# Editing a minibinder against a Sphingobium phage tail protein

A tyrosine at the end of a helix stands out in this site on a phage tail protein from Sphingobium, offering both a ring to pack against and a hydroxyl for hydrogen bonding. Facing it is an 80-residue, three-helix minibinder.

Target sequence: MAKLASKSFLLSQKPRSSELFIPEWDATVRLEAFTVERRIAFISVLQENAEAIRLHKEDPTNHPAVDQLDEALVGLVYSIVDANGNLMFDLSDIPQLKGLPYTQIQHIYLHMVSLSYANGDIVRDVEAEKKG

Starting binder: SLADLIDMFKDTIPDETLLEYAEAYWLMKVDFAATTGNKLAKGPEKVTKVNRELLKDLIDKAIEAGDDLQNLKEEVKARQ

Co-folded model of the target and the binder:
């Protein structure tokens, strides 16, 4: 039977990582699956952006216009890492990231989503809910 | 949209990889909806063992649901 994990063992666990070769760039991008913190940051940033856009549309006098954040770029901000597993970008880099080629960004994003959600915990949660 | 993403890569990425991408993308959208309070948490039935035909069905559903999630979310809110 598997041993009971200690606190230090659990806290040392790292997210799955993957390296994706981009032939058009002759370069490799390193990705990590979302950690607990990065998952909620990804969702929260997009939700807050969508809400801000909605509020401006409904009441522009009291709610300033904001730019729509691109889902793929926000996802990559929380998943592209350097060799040490540190995030390479933050949200302030998005204006410059917008200049990158769309097709490759979308490919990297789909791969990251697969890395984070394949064999997905969400699918298991739906089945558990259905049984209950 | 997921449909646009699938169309973009259908000729350059193998079908099996695209199916895996589409399933994962659908699961991410379900996660997003569940986390933000959307009642769509009962999306496509989870498959504990995925095969190609089930992945194709899930991709078709994810494409449809991905385009409709915001509309469904607003419709549920309007009925509250």
């Amino acid at each position: 039977m598997a041993k009971l994990a200690s606190k230090s063992f659990l806290l040392s666990q790292k997210p799955r990582s993957s390296e994706l070769f981009i032939p058009e760039w002759d370069a490799t991008v390193r990705l990590e699956a979302f950690t607990v913190e990065r998952r909620i940051a990804f969702i929260s940033v997009l939700q807050e952006n969508a809400e801000a856009i909605r509020l401006h549309k409904e009441d522009p006098t009291n709610h300033p216009a904001v730019d729509q954040l691109d889902e793929a770029l926000v996802g990559l901000v929380y998943s592209i890492v350097d060799a040490n597993g540190n995030l390479m970008f933050d949200l302030s880099d998005i204006p410059q990231l917008k200049g990158l080629p769309y097709t490759q960004i979308q490919h990297i994003y789909l791969h990251m989503v697969s890395l984070s959600y394949a064999n997905g915990d969400i699918v298991r949660d739906v089945e558990a809910e259905k049984k209950g | 949209s997921l449909a646009d993403l699938i169309d973009m890569f259908k000729d350059t990425i193998p079908d099996e990889t695209l199916l895996e991408y589409a399933e994962a993308y659908w699961l991410m959208k379900v996660d997003f909806a569940a986390t933000t309070g959307n009642k769509l948490a009962k999306g496509p039935e989870k498959v504990t063992k995925v095969n190609r035909e089930l992945l194709k069905d899930l991709i078709d559903k994810a494409i449809e649901a991905g385009d409709d999630l915001q509309n469904l979310k607003e419709e549920v809110k309007a009925r509250q």

That tyrosine, target Y117, meets A24, M28 and D31 on the binder's second helix, while the first helix lies against target Y102, T103, Q106, H107 and L110. Residues belong to the binder unless marked as the target's. Each step edits the template, meaning the best design so far. All structures and outcomes are computed, and none has been confirmed by experiment.

Step 1. F9L/E20D/M28F/T48S lowers predicted affinity. In the template, F9 rests on target T103, Q106, H107 and L110, and M28 on target F42, V113 and Y117, while E20 and T48 make little or no contact. The variant cannot be placed reliably. Reshaping two well-packed side chains is a plausible cause, though the edits cannot be separated.

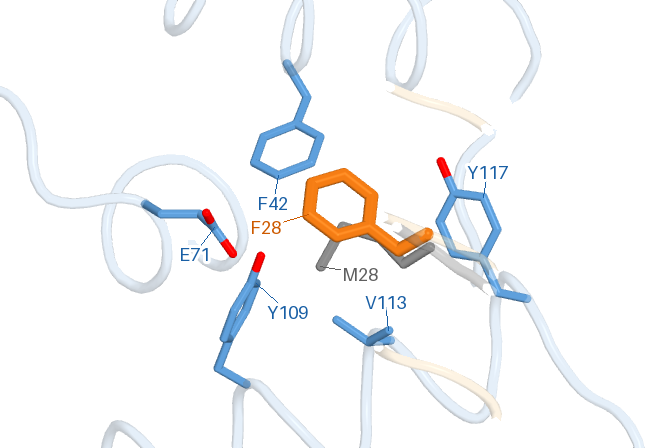
M28F, with the old side chain in gray, the new one in orange, and target F42, Y109, V113 and Y117 in blue. In every panel, a dashed line is a polar contact in that particular model; the text counts only contacts that most of the models share.

Step 2. Y25L/V30T, in the second helix, brings a large predicted gain. Y25 hydrogen-bonds to target E71, whereas leucine lies against the nonpolar target V113. Position 30 has no steady contact either way. The binder shifts, so K39 replaces T36 at target Q47 and V50 reaches target R54 and L55. This new seating may explain the gain, and the variant becomes the template.

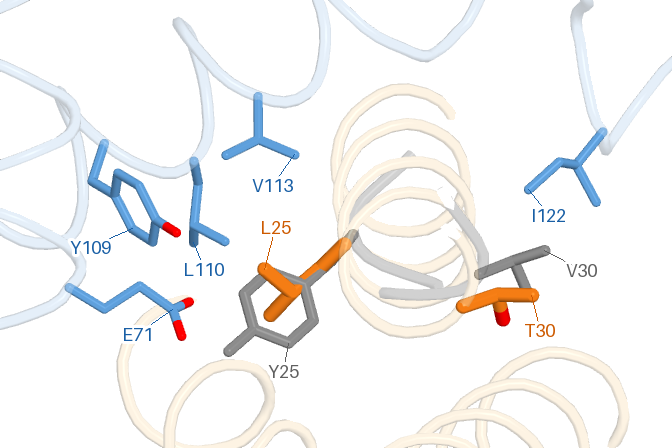
Y25L/V30T, shown with target E71, Y109, L110, V113 and I122.

Step 3. With F9L/L25V, predicted affinity is much lower, and no dependable pose emerges. Both edits keep a hydrophobic side chain but shrink it. Leucine lacks the broad ring that F9 lays against target H107 and its neighbours, and valine may fall short of target V113. Either could be responsible.

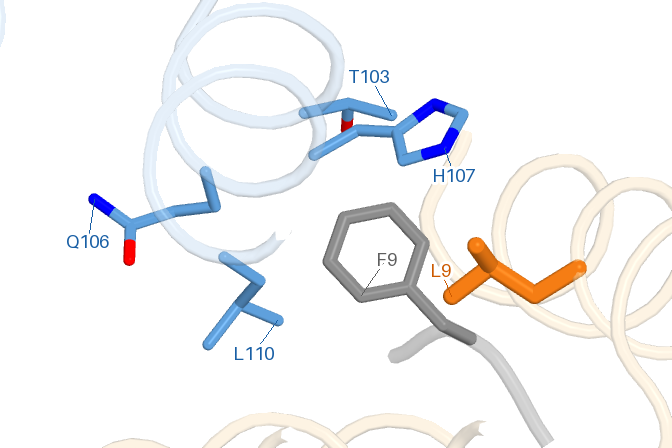
F9L beside target T103, Q106, H107 and L110.

Step 4. L25Y/N51Q produces a large predicted loss. The restored tyrosine only grazes the patch around target V113, and Q51 loses the faint contact N51 has with target E51. The binder moves, taking F32 and K39 off target Q47 and V50 off target R54. This partly reverses step 2, suggesting that leucine supports this template's seating.

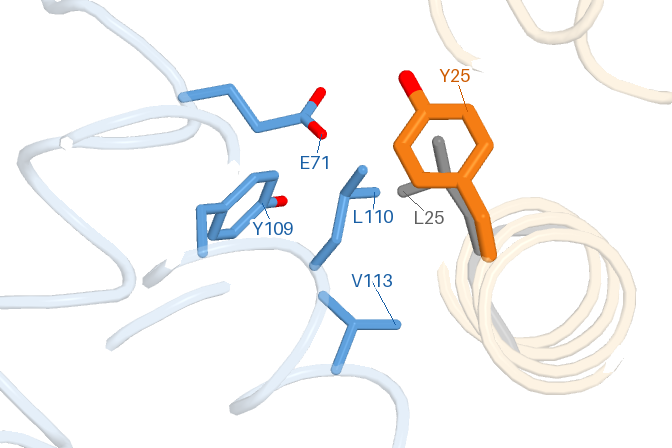
L25Y with target E71, Y109, L110 and V113.

Step 5. A24G/F32I, both in the second helix, sharply lowers predicted affinity. Glycine removes the methyl group resting on target V113 and S114, and isoleucine trades target L46 and Q47 for target F42. As the pose shifts, E23 gains contacts with target A118 and N119, but L5 leaves target Q106 and L25 leaves target V113. The lost packing seems to outweigh the additions here.

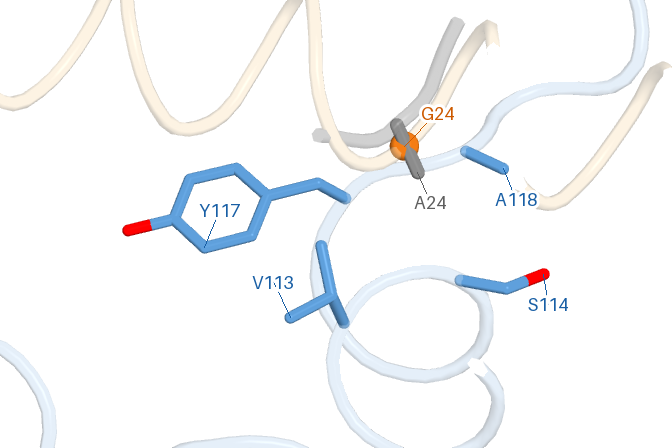
A24G near target V113, S114, Y117 and A118.

Step 6. For M28F/K29T, the predicted loss is large, and the binder has no trustworthy placement. The flexible M28 fits among target F42, E71, V113 and Y117, where a rigid ring may not, consistent with step 1. Threonine also cannot reproduce the salt bridge from K29 to target E71, so both edits are suspects.

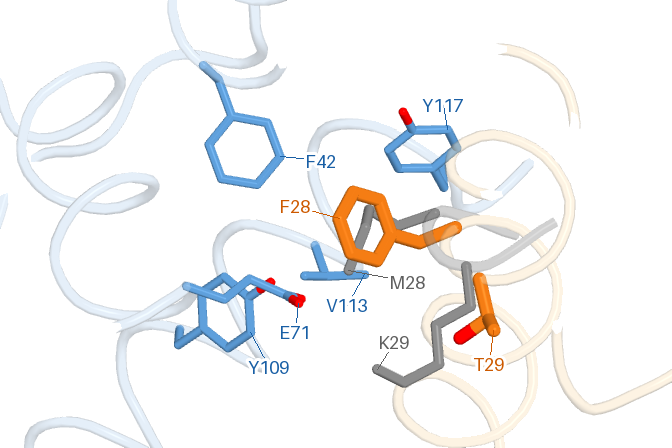
M28F/K29T among target F42, E71, Y109, V113 and Y117.

Step 7. A24G/N71D leaves predicted affinity far lower. Binder position 71, in the third helix, has no steady target contact before or after, which points toward the glycine. As in step 5, packing on target V113 and S114 fades, the pose shifts, and E20 loses its hydrogen bond to target S114. In this template, the alanine methyl apparently helps position the helix.

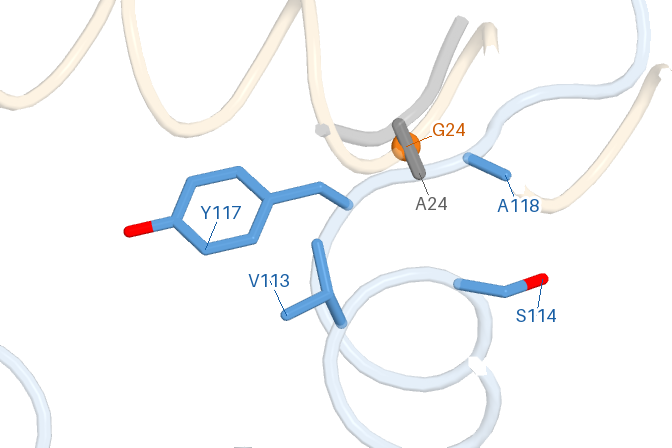
A24G with target V113, S114, Y117 and A118.

Step 8. L5I/I13V gives a large predicted loss. In the first helix, I5 keeps target L110 but loses target Q106, and in the following loop the shorter V13 hardly reaches target H107. The binder also shifts, giving up several contacts at target Q47 and R54. Even conservative edits can disturb distant parts of a modelled interface.

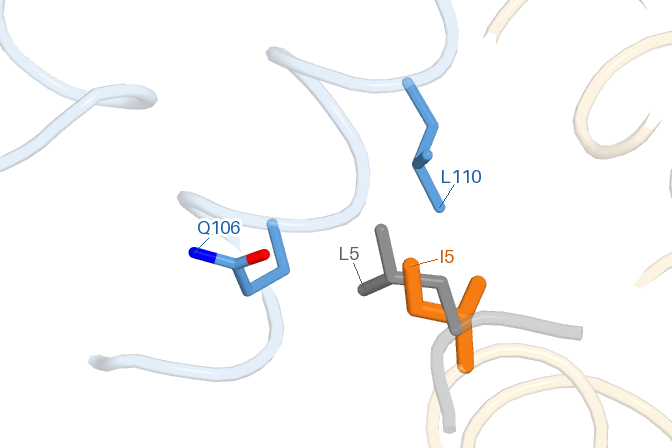
L5I beside target Q106 and L110.

Step 9. After I13V/L27F, predicted affinity is much lower, with no reliable pose. The template sets I13 against target H107 and L27 against target Y117. A second loss involving V13 suggests that reach matters in this loop, although a cost from the ring at position 27 cannot be excluded.

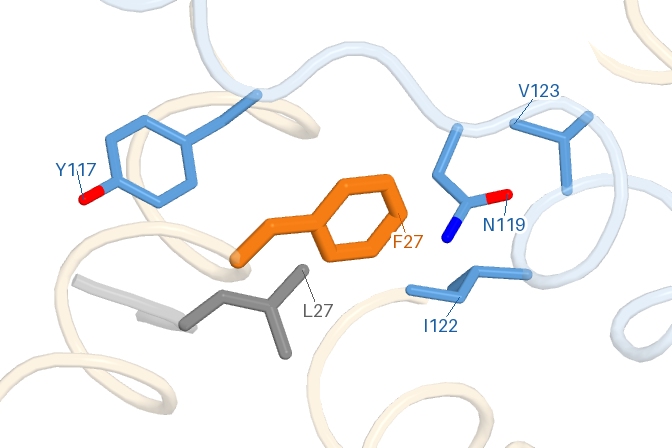
L27F near target Y117, N119, I122 and V123.

Step 10. L25K/K73F results in a large predicted loss and an uncertain placement. K73 has no steady target contact in the template, so the likelier cause is L25K. It brings a charge to the nonpolar surface of target V113, where shedding water would be costly.

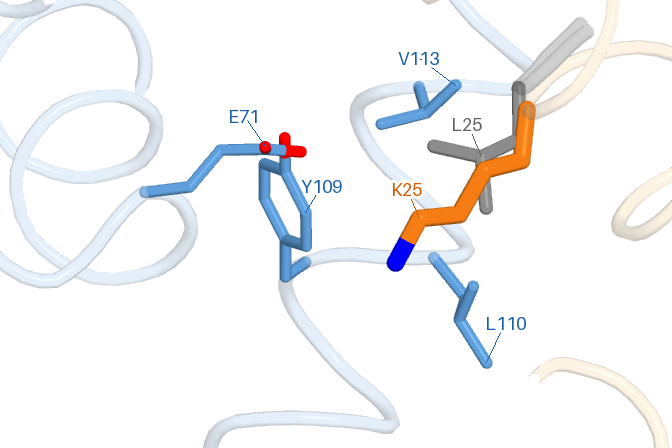
L25K with target E71, Y109, L110 and V113.

Step 11. With A24G/F32I/T36F/V50I, predicted affinity is higher, and all four edits enter the template. F36 lies against target Q47, which threonine only brushes, and I50 trades target E51 for target E58. G24 and I32 make the same contacts as in step 5, but now L25 keeps target V113 and joins M28 on target Y109. A previously costly pair thus works alongside T36F/V50I, perhaps because the added bulk steadies the binder.

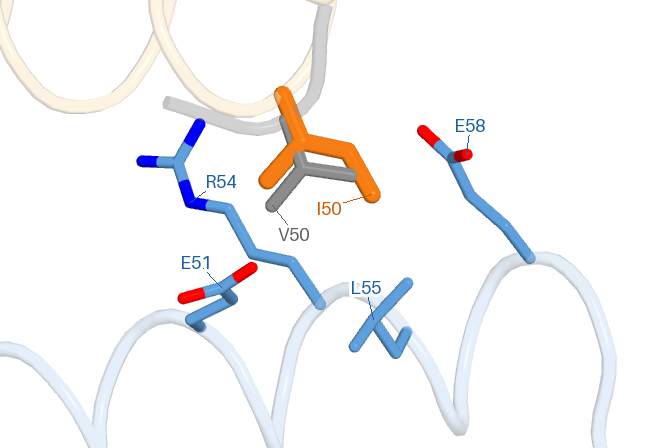
V50I among target E51, R54, L55 and E58.

Step 12. L25Y/I50V yields a predicted gain and becomes the template. Y25 only skims the surface that leucine packs against, and V50 keeps target R54 and L55 while releasing target E58, so local contacts do not explain the result. Elsewhere, E23 gains a hydrogen bond to the backbone of target I122, K73 meets that same residue, and the I32 backbone bonds to target Q47. The contrast with step 4 suggests that the preference at position 25 depends on its surroundings.

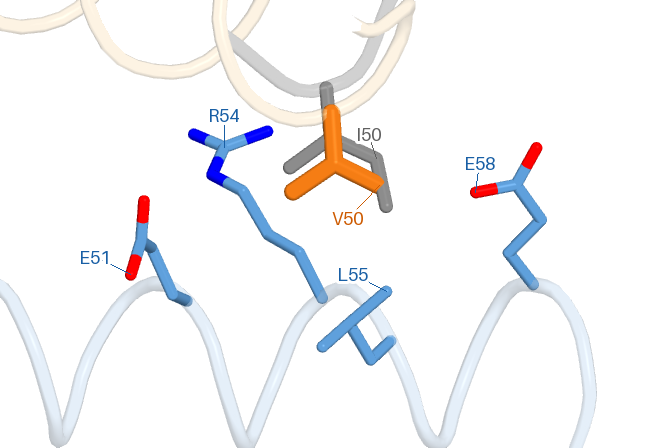
I50V among target E51, R54, L55 and E58.

Step 13. E16D/K49F makes predicted affinity far lower. Shortening E16 withdraws a negative charge from target E127, which might seem helpful, and K49 only grazes target E58. Yet neither replacement makes a steady contact, V50 comes off target R54 and L55, and I32 loses its backbone bond to target Q47. The new ring may unsettle the start of the third helix.

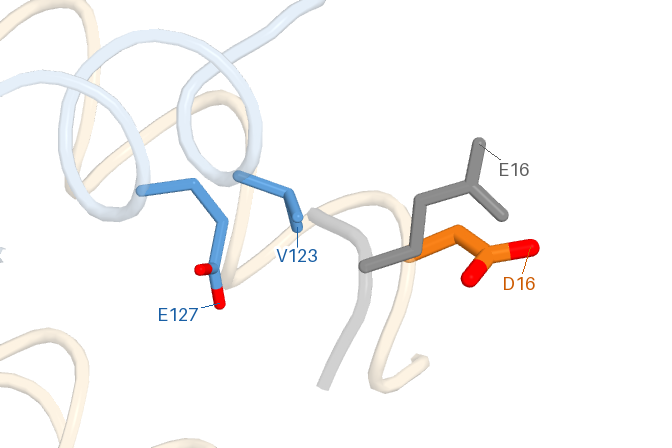
E16D near target V123 and E127.

Step 14. E23A/M28I/F36L/E53Y carries a large predicted loss, and no credible pose remains. Alanine cannot make the hydrogen bonds from E23 to the backbone of target N119 through I122. Branched isoleucine may fit poorly where M28 lies, and leucine removes the ring on target Q47. E53 has only a faint contact with target R54, so the other three edits are likelier causes.

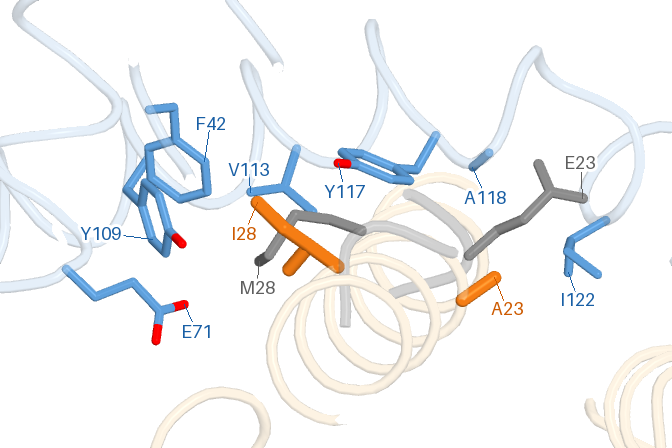
M28I/E23A with target F42, Y109, V113, Y117, A118 and I122.

Step 15. Under E16Y/D31E, predicted affinity is much lower, and the pose is unresolved. D31 forms a salt bridge with target R39 and a hydrogen bond with target Y117. Glutamate keeps the charge, but its extra carbon may spoil that shared geometry. A bulky tyrosine near target E127 could also contribute.

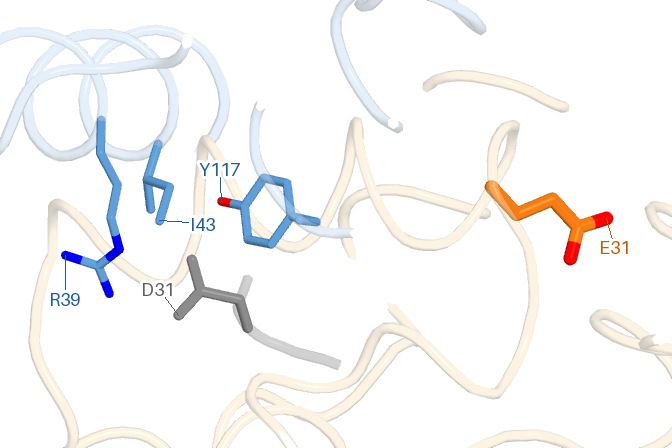
D31E, laid onto the earlier design's pose, with target R39, I43 and Y117.

Step 16. L5I/L58F leaves predicted affinity about level, so the template stays. I5 again loses target Q106, while F58 in the third helix gains packing on target Q47 and A50. The salt bridge to target R54 passes from D57 to E53. These changes may cancel, and the tolerance of I5 adds to the suspicion of I13V in step 8.

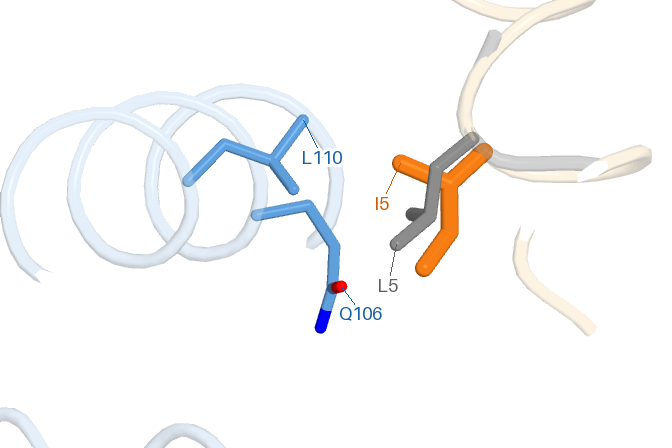
L5I with target Q106 and L110.

Step 17. With L5A/L27Y, predicted affinity is essentially unchanged, and neither edit is kept. Alanine gives up target Q106 and scarcely reaches target L110, while Y27 rests on target Y117 as leucine does. Position 5 therefore seems less important than its contacts imply, and position 27 can hold a ring in this setting.

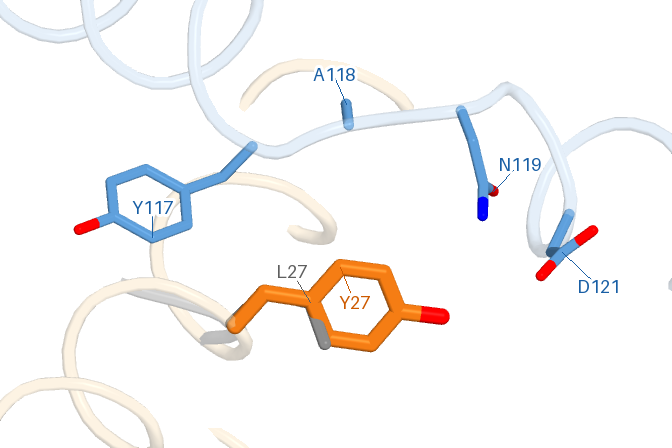
L27Y near target Y117, A118, N119 and D121.

The best design comes from step 12. It differs from the start by A24G/V30T/F32I/T36F, has much higher predicted affinity, and forms a confidently modelled interface.

Final binder: SLADLIDMFKDTIPDETLLEYAEGYWLMKTDIAATFGNKLAKGPEKVTKVNRELLKDLIDKAIEAGDDLQNLKEEVKARQ

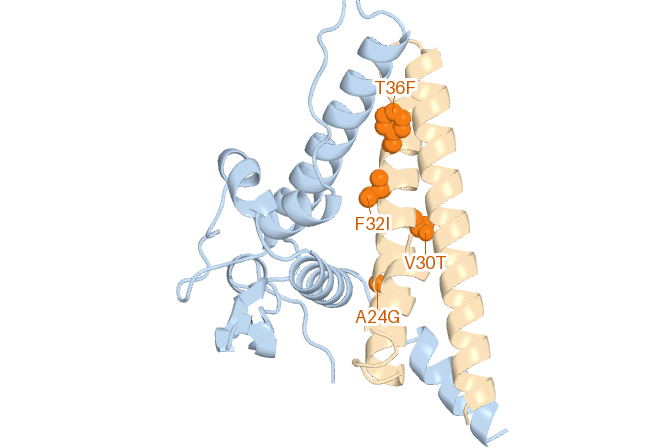
The final complex, with the target in pale blue, the binder in pale orange, and side chains that differ from the start as orange spheres.

The predictions favor a hydrophobic centre with closely matched shapes: an aromatic F9 and a full-length I13 at target H107, and a flexible M28 among target F42, V113 and Y117. Around it they favor polar anchors, with a short acid at 31 for target R39 and Y117, lysine at 29 for target E71, and glutamate at 23 for the target backbone from N119 to I122. These preferences are inferred from combined edits. Y21, never edited, adds hydrogen bonds to target H107 and H111.

Farther along, the predictions favor a ring at 36 against target Q47, in company with G24 and I32, and a branched hydrophobic residue at 50 for target R54 and L55. Position 25 takes leucine or tyrosine according to context, while 5 and 27 appear more permissive. The edits to avoid, on these predictions, are shrinking 9, 13 or 23, stiffening 28, lengthening 31, placing lysine at 25, and introducing G24 without the accompanying changes.